# Mutations in a minibinder against an Arm DNA-binding domain

The binder covers a loop and an adjoining helical face of its target, an Arm DNA-binding domain-containing protein from Flavobacteriaceae. All structures and effects on binding are computed from predicted models of the interface, not measured.

Target sequence: MLESSFGLGFFLKRPKIESKEWIVYFRITVDGIRKESSTKRKWDNTRWDQRFERAVGSKEDAKSLNFFLDSLTLKINEIKTEMMYSGKTITAEKIMDEVLG

Starting design, a helical minibinder of 93 residues: MEELLREAEAALRRAFRLSDEDLYRLFERFRGTAAGAVLNQIFQYKQSDRYDPRRPSIESFRRYYGEGYGLLAAFSSEASREELIALFEEILQ

In silico complex, binder last:
Amino acid sequence: MLESSFGLGFFLKRPKIESKEWIVYFRITVDGIRKESSTKRKWDNTRWDQRFERAVGSKEDAKSLNFFLDSLTLKINEIKTEMMYSGKTITAEKIMDEVLG
Amino acid sequence: MEELLREAEAALRRAFRLSDEDLYRLFERFRGTAAGAVLNQIFQYKQSDRYDPRRPSIESFRRYYGEGYGLLAAFSSEASREELIALFEEILQ
């Protein structure tokens, strides 16, 4: 029985020292409980589309970041699916711990 | 497996012709999944100079992403398969 709600999102966090380069973060939400972590990737906040949660443009740096975000999405979903098959309780913390290893 | 790949290619051809608003509505439904990532790849390709709306091409899409095209190869992954099938069937309806 699938009772857990699951969310994954990407966003930029404004650095404490003013810069056009913000930090790319992701958030895992399970049953309303949120865990966030930094990807440690910097990105130009004027080249980010928050509606699609991705870098804008077809330059190689944007494609590289978007490929990384896509790969992270796949990895997180694989972790979630493995926990479901094993009958484990799914929590944002458990998924985050496995992602960060 | 080969029927599923044919369905994926049919879905891609139709998806290339969807409006950005229709793509976004699909993205909202598949957000955070492998299917959502495929939708993002479709959207980014359609915004690139490799996209030709008069002659959309799976080969052009594949070449645009190079190694990143592997998200469609994840289609064969058990972890992603049902979500991708749901997306492709939604697009083809």

The covered loop includes target Arg51, Phe52 and Arg54, and the helix presents Asp70, Leu74 and Asn77. Each variant mutates the current lead, initially the starting design, and is compared with it.

## 1. Ala37Tyr and Ala79Leu

Binder Ala37 rests against target Asp70, and binder Ala79 against target Glu78 and Thr81. Enlarging both is predicted to weaken binding greatly. The binder can no longer be placed reliably; crowding is plausible, but this pair cannot show which site is responsible.

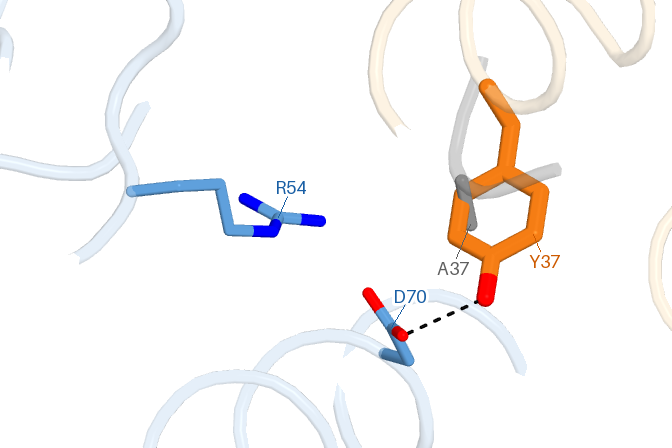
Ala37Tyr is shown with the old side chain in gray, the new one in orange, and target Arg54 and Asp70 in blue. Here and below, any dashes link polar atoms that lie close in one sampled model; some don't hold up in repeat predictions, and the text doesn't count them.

## 2. Phe75Arg

Phe75, in the binder's fifth helix, has no consistent contact with the target. Arginine here is predicted to impair binding. It makes no lasting contact either, so the contacts leave the result unexplained.

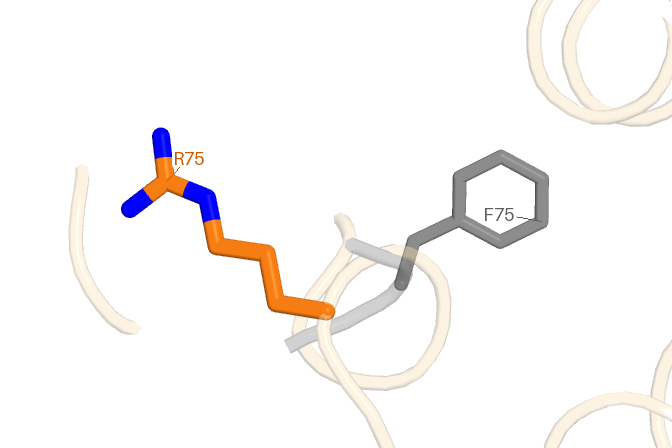
Phe75Arg is shown with no target residue near enough to draw.

## 3. Phe27Tyr and Gln44Ala

Binder Phe27 lies against target Phe52, while binder Gln44 grazes target Arg54, Gly57 and Asn66. The modelled interface deteriorates sharply, leaving no dependable arrangement of the chains. The added hydroxyl, the deleted amide or both could be responsible.

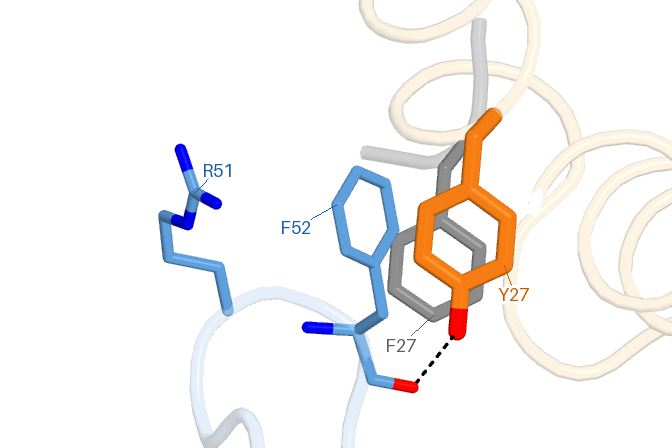
Phe27Tyr appears beside target Arg51 and Phe52.

## 4. Asn40Tyr

Asn40, in the binder's third helix, contacts target Arg54. Tyrosine is predicted to be harmful. It keeps that contact, reaches target Phe52 and hydrogen-bonds to the backbone of target Ala55, while binder Gln44 bonds to the backbone of target Gly57. These gains do not account for the decline.

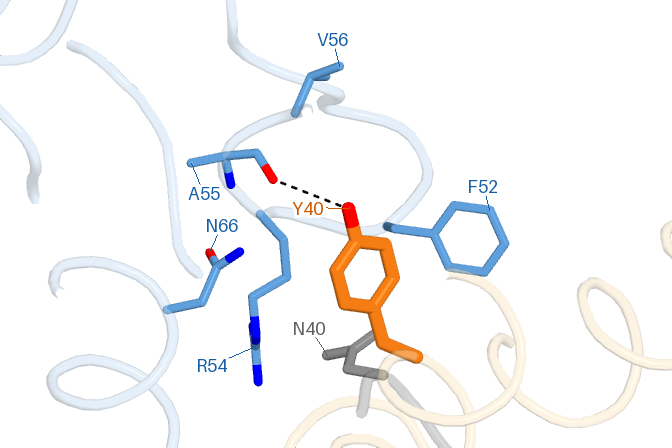
Asn40Tyr is drawn with target Phe52, Arg54 and Ala55.

## 5. Ala37Tyr

Binder Ala37, which sits against target Asp70, now changes alone. The mutation is predicted to destabilize the complex severely, and the binder's placement becomes uncertain. Tyr37 thus suffices for a loss like that in variant 1, probably because the ring lacks room.

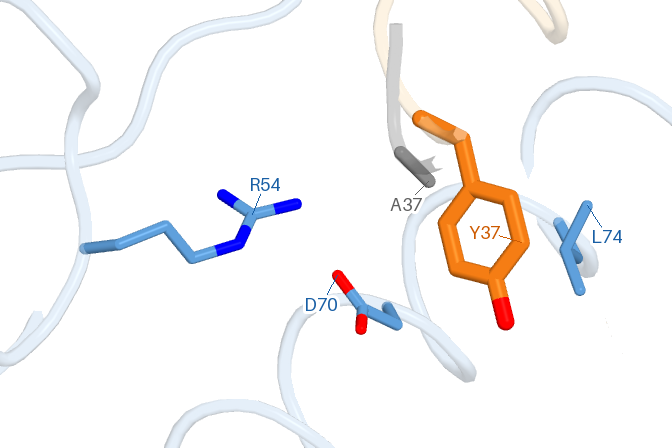
Ala37Tyr appears with target Arg54, Asp70 and Leu74.

## 6. Ala74Ser

The binder's Ala74 only brushes the target's Leu74. Serine is predicted to be harmless, but offers no clear gain and is not kept. The contact stays marginal, which probably explains why a small polar group is tolerated.

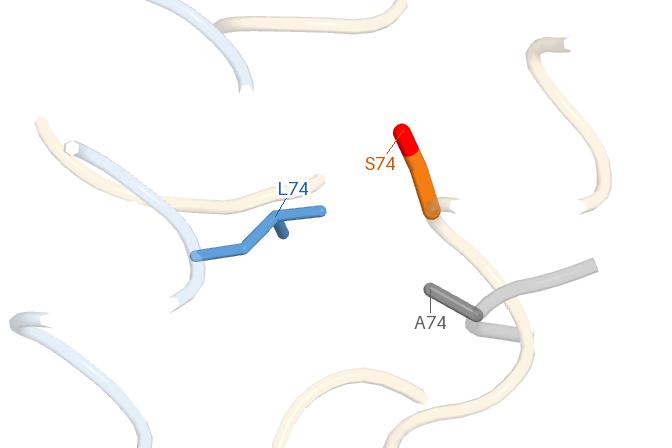
Binder Ala74Ser is shown beside target Leu74.

## 7. Ala34Gly and Ala37Gln

In the binder's third helix, Ala34 lightly touches target Thr73, Leu74 and Asn77, and Ala37 meets target Asp70. Together the mutations are predicted to impair binding severely. No reliable bound arrangement emerges. Glycine may loosen the helix and glutamine may crowd the target, but their effects are not separated.

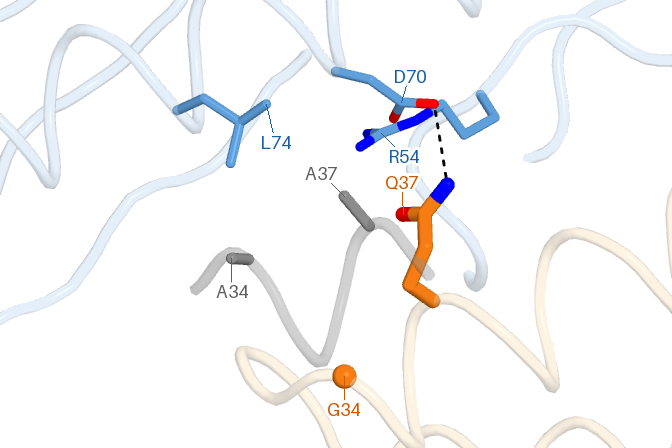
Ala37Gln and Ala34Gly are drawn with target Arg54, Asp70 and Leu74.

## 8. Asn40Tyr and Ala74Glu

Binder Asn40 leans on target Arg54, and binder Ala74 skims target Leu74. With both replaced, the modelled interface deteriorates. Tyr40 repeats its contacts from variant 4, Glu74 finds no stable partner, and binder Ala79 loses target Thr81. The tyrosine alone could account for the result.

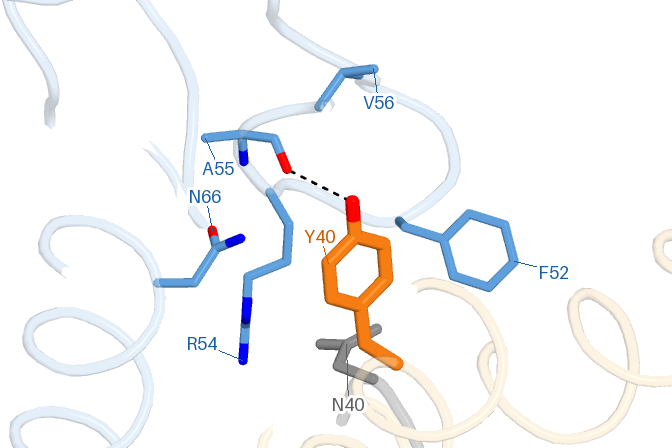
Asn40Tyr appears among target Phe52, Arg54 and Ala55.

## 9. Tyr24Trp and Gly32Tyr

Binder Tyr24 lies against target Arg51 and Phe52, and the backbone of binder loop residue Gly32 hydrogen-bonds to target Asn77. The pair is predicted to be very harmful, and the model cannot settle the binder's position. The loop may need glycine's small size or flexibility, although tryptophan could also fit poorly.

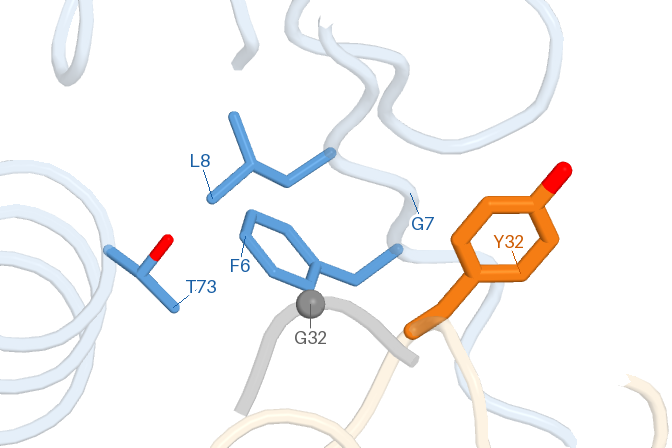
Gly32Tyr is shown with target Phe6, Gly7, Leu8 and Thr73.

## 10. Phe27Tyr and Ala79Tyr

Binder Phe27 contacts target Phe52, and binder Ala79 contacts target Glu78 and Thr81. The two tyrosines are predicted to weaken binding greatly, with no trustworthy placement. Phe27Tyr is shared with variant 3 and is therefore suspect, but neither variant isolates it.

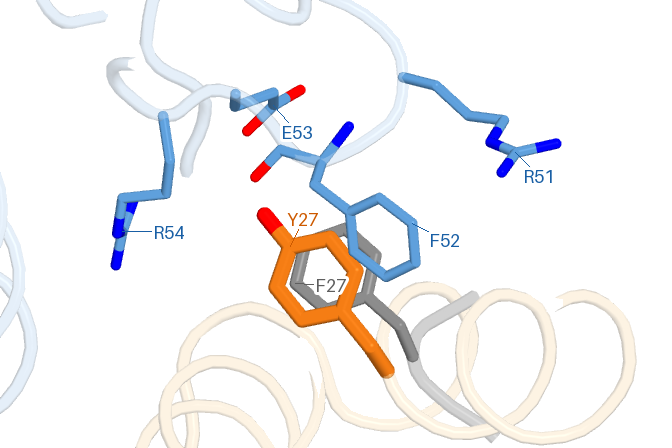
Phe27Tyr, with the variant laid onto the earlier design's pose, appears with target Arg51, Phe52, Glu53 and Arg54.

## 11. Phe27His

Histidine replaces Phe27, which meets target Phe52 from the binder's second helix. The change is predicted to strengthen binding, and this variant becomes the current lead. His27 still packs against Phe52 and adds a hydrogen bond to its backbone. Binder Tyr24 gains packing and a hydrogen bond with target Asp49, and binder Asn40 reaches Phe52. A smaller, polar ring seems to suit a loop that exposes both an aromatic side chain and backbone polar groups.

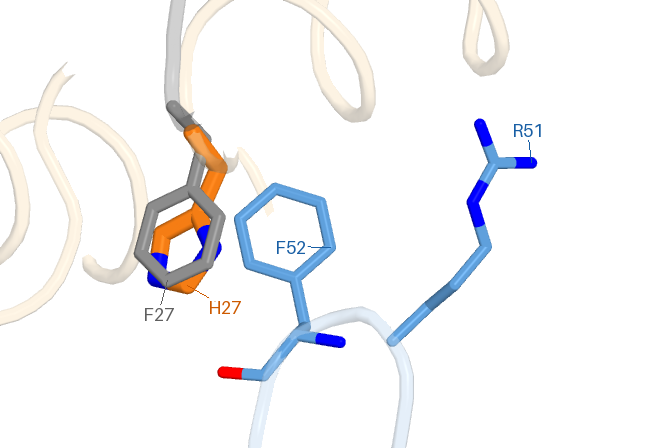
Phe27His is drawn beside target Arg51 and Phe52.

## 12. His27Met and Gln47Trp

Binder His27 and Gln47 hydrogen-bond to the target backbone at Phe52 and Gly57, respectively. Replacing both is predicted to destabilize the complex strongly. Met27 touches target Phe52 and Trp47 touches target Val56, but both bonds vanish, as does the salt bridge from binder Glu21 to target Arg51. Nonpolar packing appears a poor substitute along this loop.

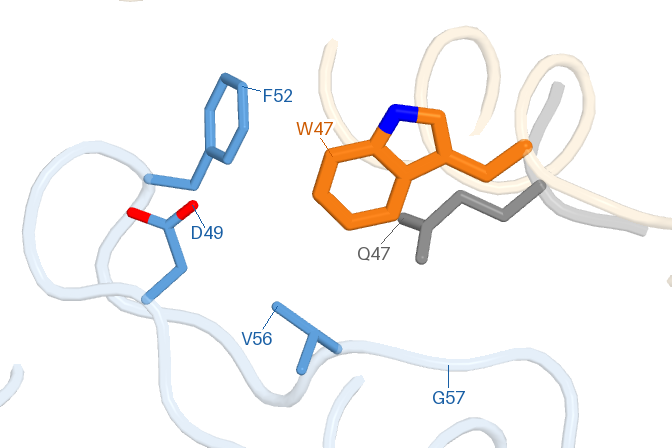
Gln47Trp is shown with target Asp49, Phe52, Val56 and Gly57.

## 13. Gln41Glu and Ser48Thr

Binder Gln41 and Ser48 make glancing contact with target Asp70 and Ser58, respectively. The modelled interface deteriorates greatly. Thr48 packs against Ser58, but Glu41 brings a negative charge close to Asp70. Repulsion is the likeliest cause, though it is not tested separately.

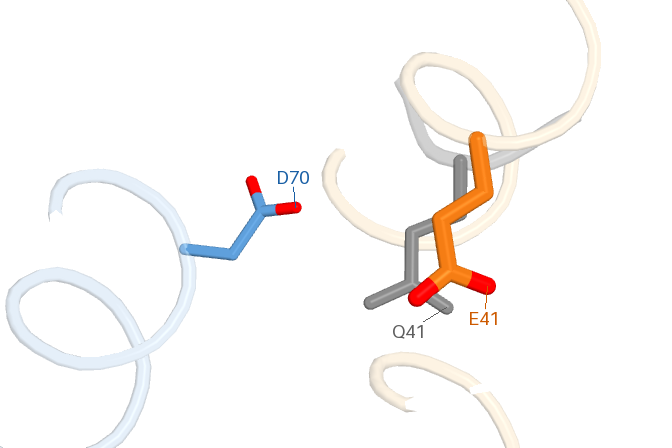
Gln41Glu appears next to target Asp70.

## 14. Gln47Asn and Ala79Arg

Binder Gln47 bonds to the backbone of target Gly57, and binder Ala79 rests on target Thr81. This variant is predicted to weaken binding. Asn47 loses the bond, probably for lack of reach, and Arg79 only grazes target Thr81 and Tyr85. Binder His27 and Gln44 also lose their bonds to the target backbone; either mutation may contribute.

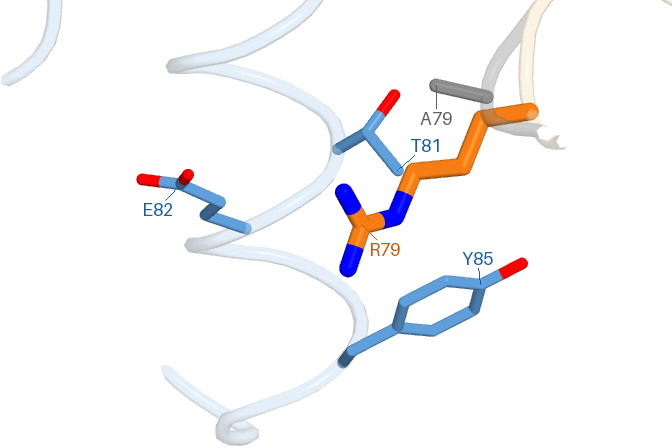
Ala79Arg is drawn with target Thr81, Glu82 and Tyr85.

## 15. Tyr24Asp

Binder Tyr24 spans target Asp49, Arg51 and Phe52, hydrogen-bonding to Asp49. Aspartate is predicted to impair binding severely. It scarcely reaches Arg51 and Phe52, which also lose their contacts with binder Glu21 and Leu23, respectively. The tyrosine ring probably supports this whole patch.

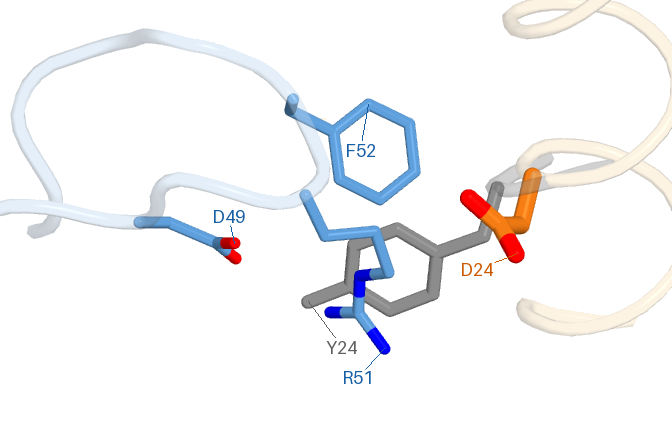
Tyr24Asp is shown with target Asp49, Arg51 and Phe52.

## 16. Ala34Ile and Ser80Phe

Binder Ala34 just brushes target Leu74, and Ser80, in the binder's sixth helix, has no regular partner. The modelled interface improves, and this variant becomes the current lead. Both new side chains pack against target Leu74 and Asn77, and Phe80 also reaches target Glu78. Binder Gln41 gains a hydrogen bond to target Asp70, although binder His27 loses its bond to the loop. Burial of Leu74 plausibly explains the gain, which cannot be assigned to either mutation alone.

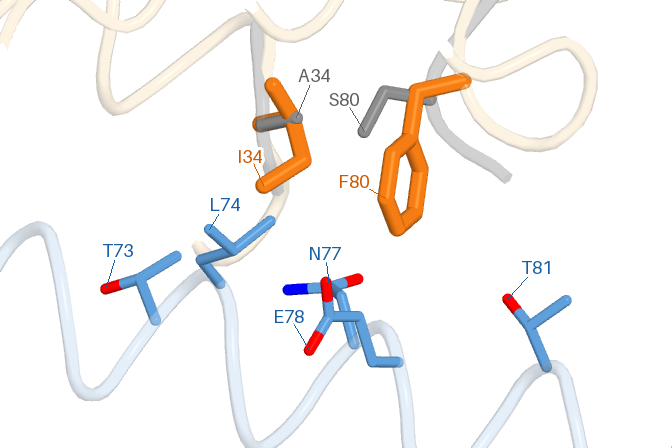
Ser80Phe and Ala34Ile appear with target Leu74, Asn77 and Glu78.

## 17. Asn40Tyr

In the current lead, binder Asn40 still contacts target Arg54. Here tyrosine is predicted to be very harmful. It again adds contacts with target Phe52 and Ala55, and binder His27 regains its backbone partner. However, binder Gln44 loses packing with target Lys63 and a hydrogen bond to target Asn66, and binder Gln47 loses its bond to target Gly57. The ring may disturb the fit of its own helix.

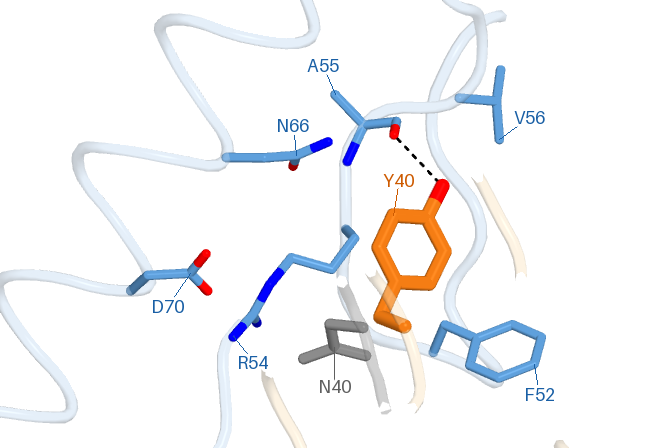
Asn40Tyr is drawn with target Phe52, Arg54, Ala55 and Asn66.

## What the predictions favor

The best design is variant 16, carrying Phe27His, Ala34Ile and Ser80Phe. Its modelled interface is far better than that of the starting design.

Final sequence: MEELLREAEAALRRAFRLSDEDLYRLHERFRGTIAGAVLNQIFQYKQSDRYDPRRPSIESFRRYYGEGYGLLAAFSSEAFREELIALFEEILQ

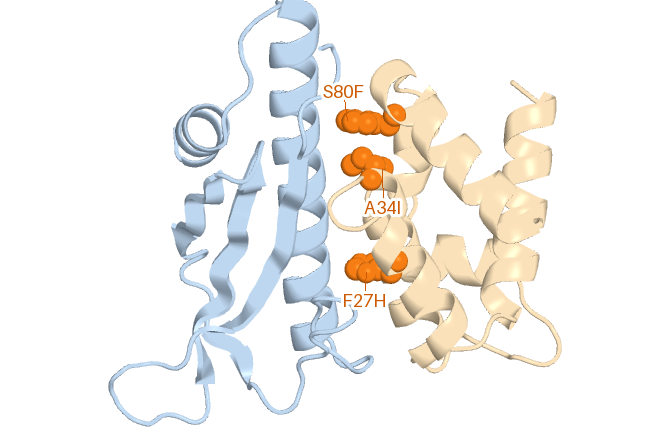
The final complex shows the target in pale blue, the binder in pale orange, and side chains that differ from the start as orange spheres.

At the target loop around Phe52, the predictions favor tyrosine at binder position 24 and a compact polar ring at 27, although histidine's hydrogen bond appears dispensable. Binder Leu23 and Phe43 add nonpolar packing, while Glu21 and Arg31 pair with target Arg51 and Glu53. Glutamine at binder position 47 reaches the loop's backbone.

Along the target helix, they favor larger hydrophobic residues at binder positions 34 and 80 together, and a neutral amide at 41 facing target Asp70. Binder Gly32 is safest left unchanged. They disfavor bulk at binder position 37, negative charge near target Asp70, arginine in place of binder Phe75, and tyrosine at binder position 40, despite the contacts it adds.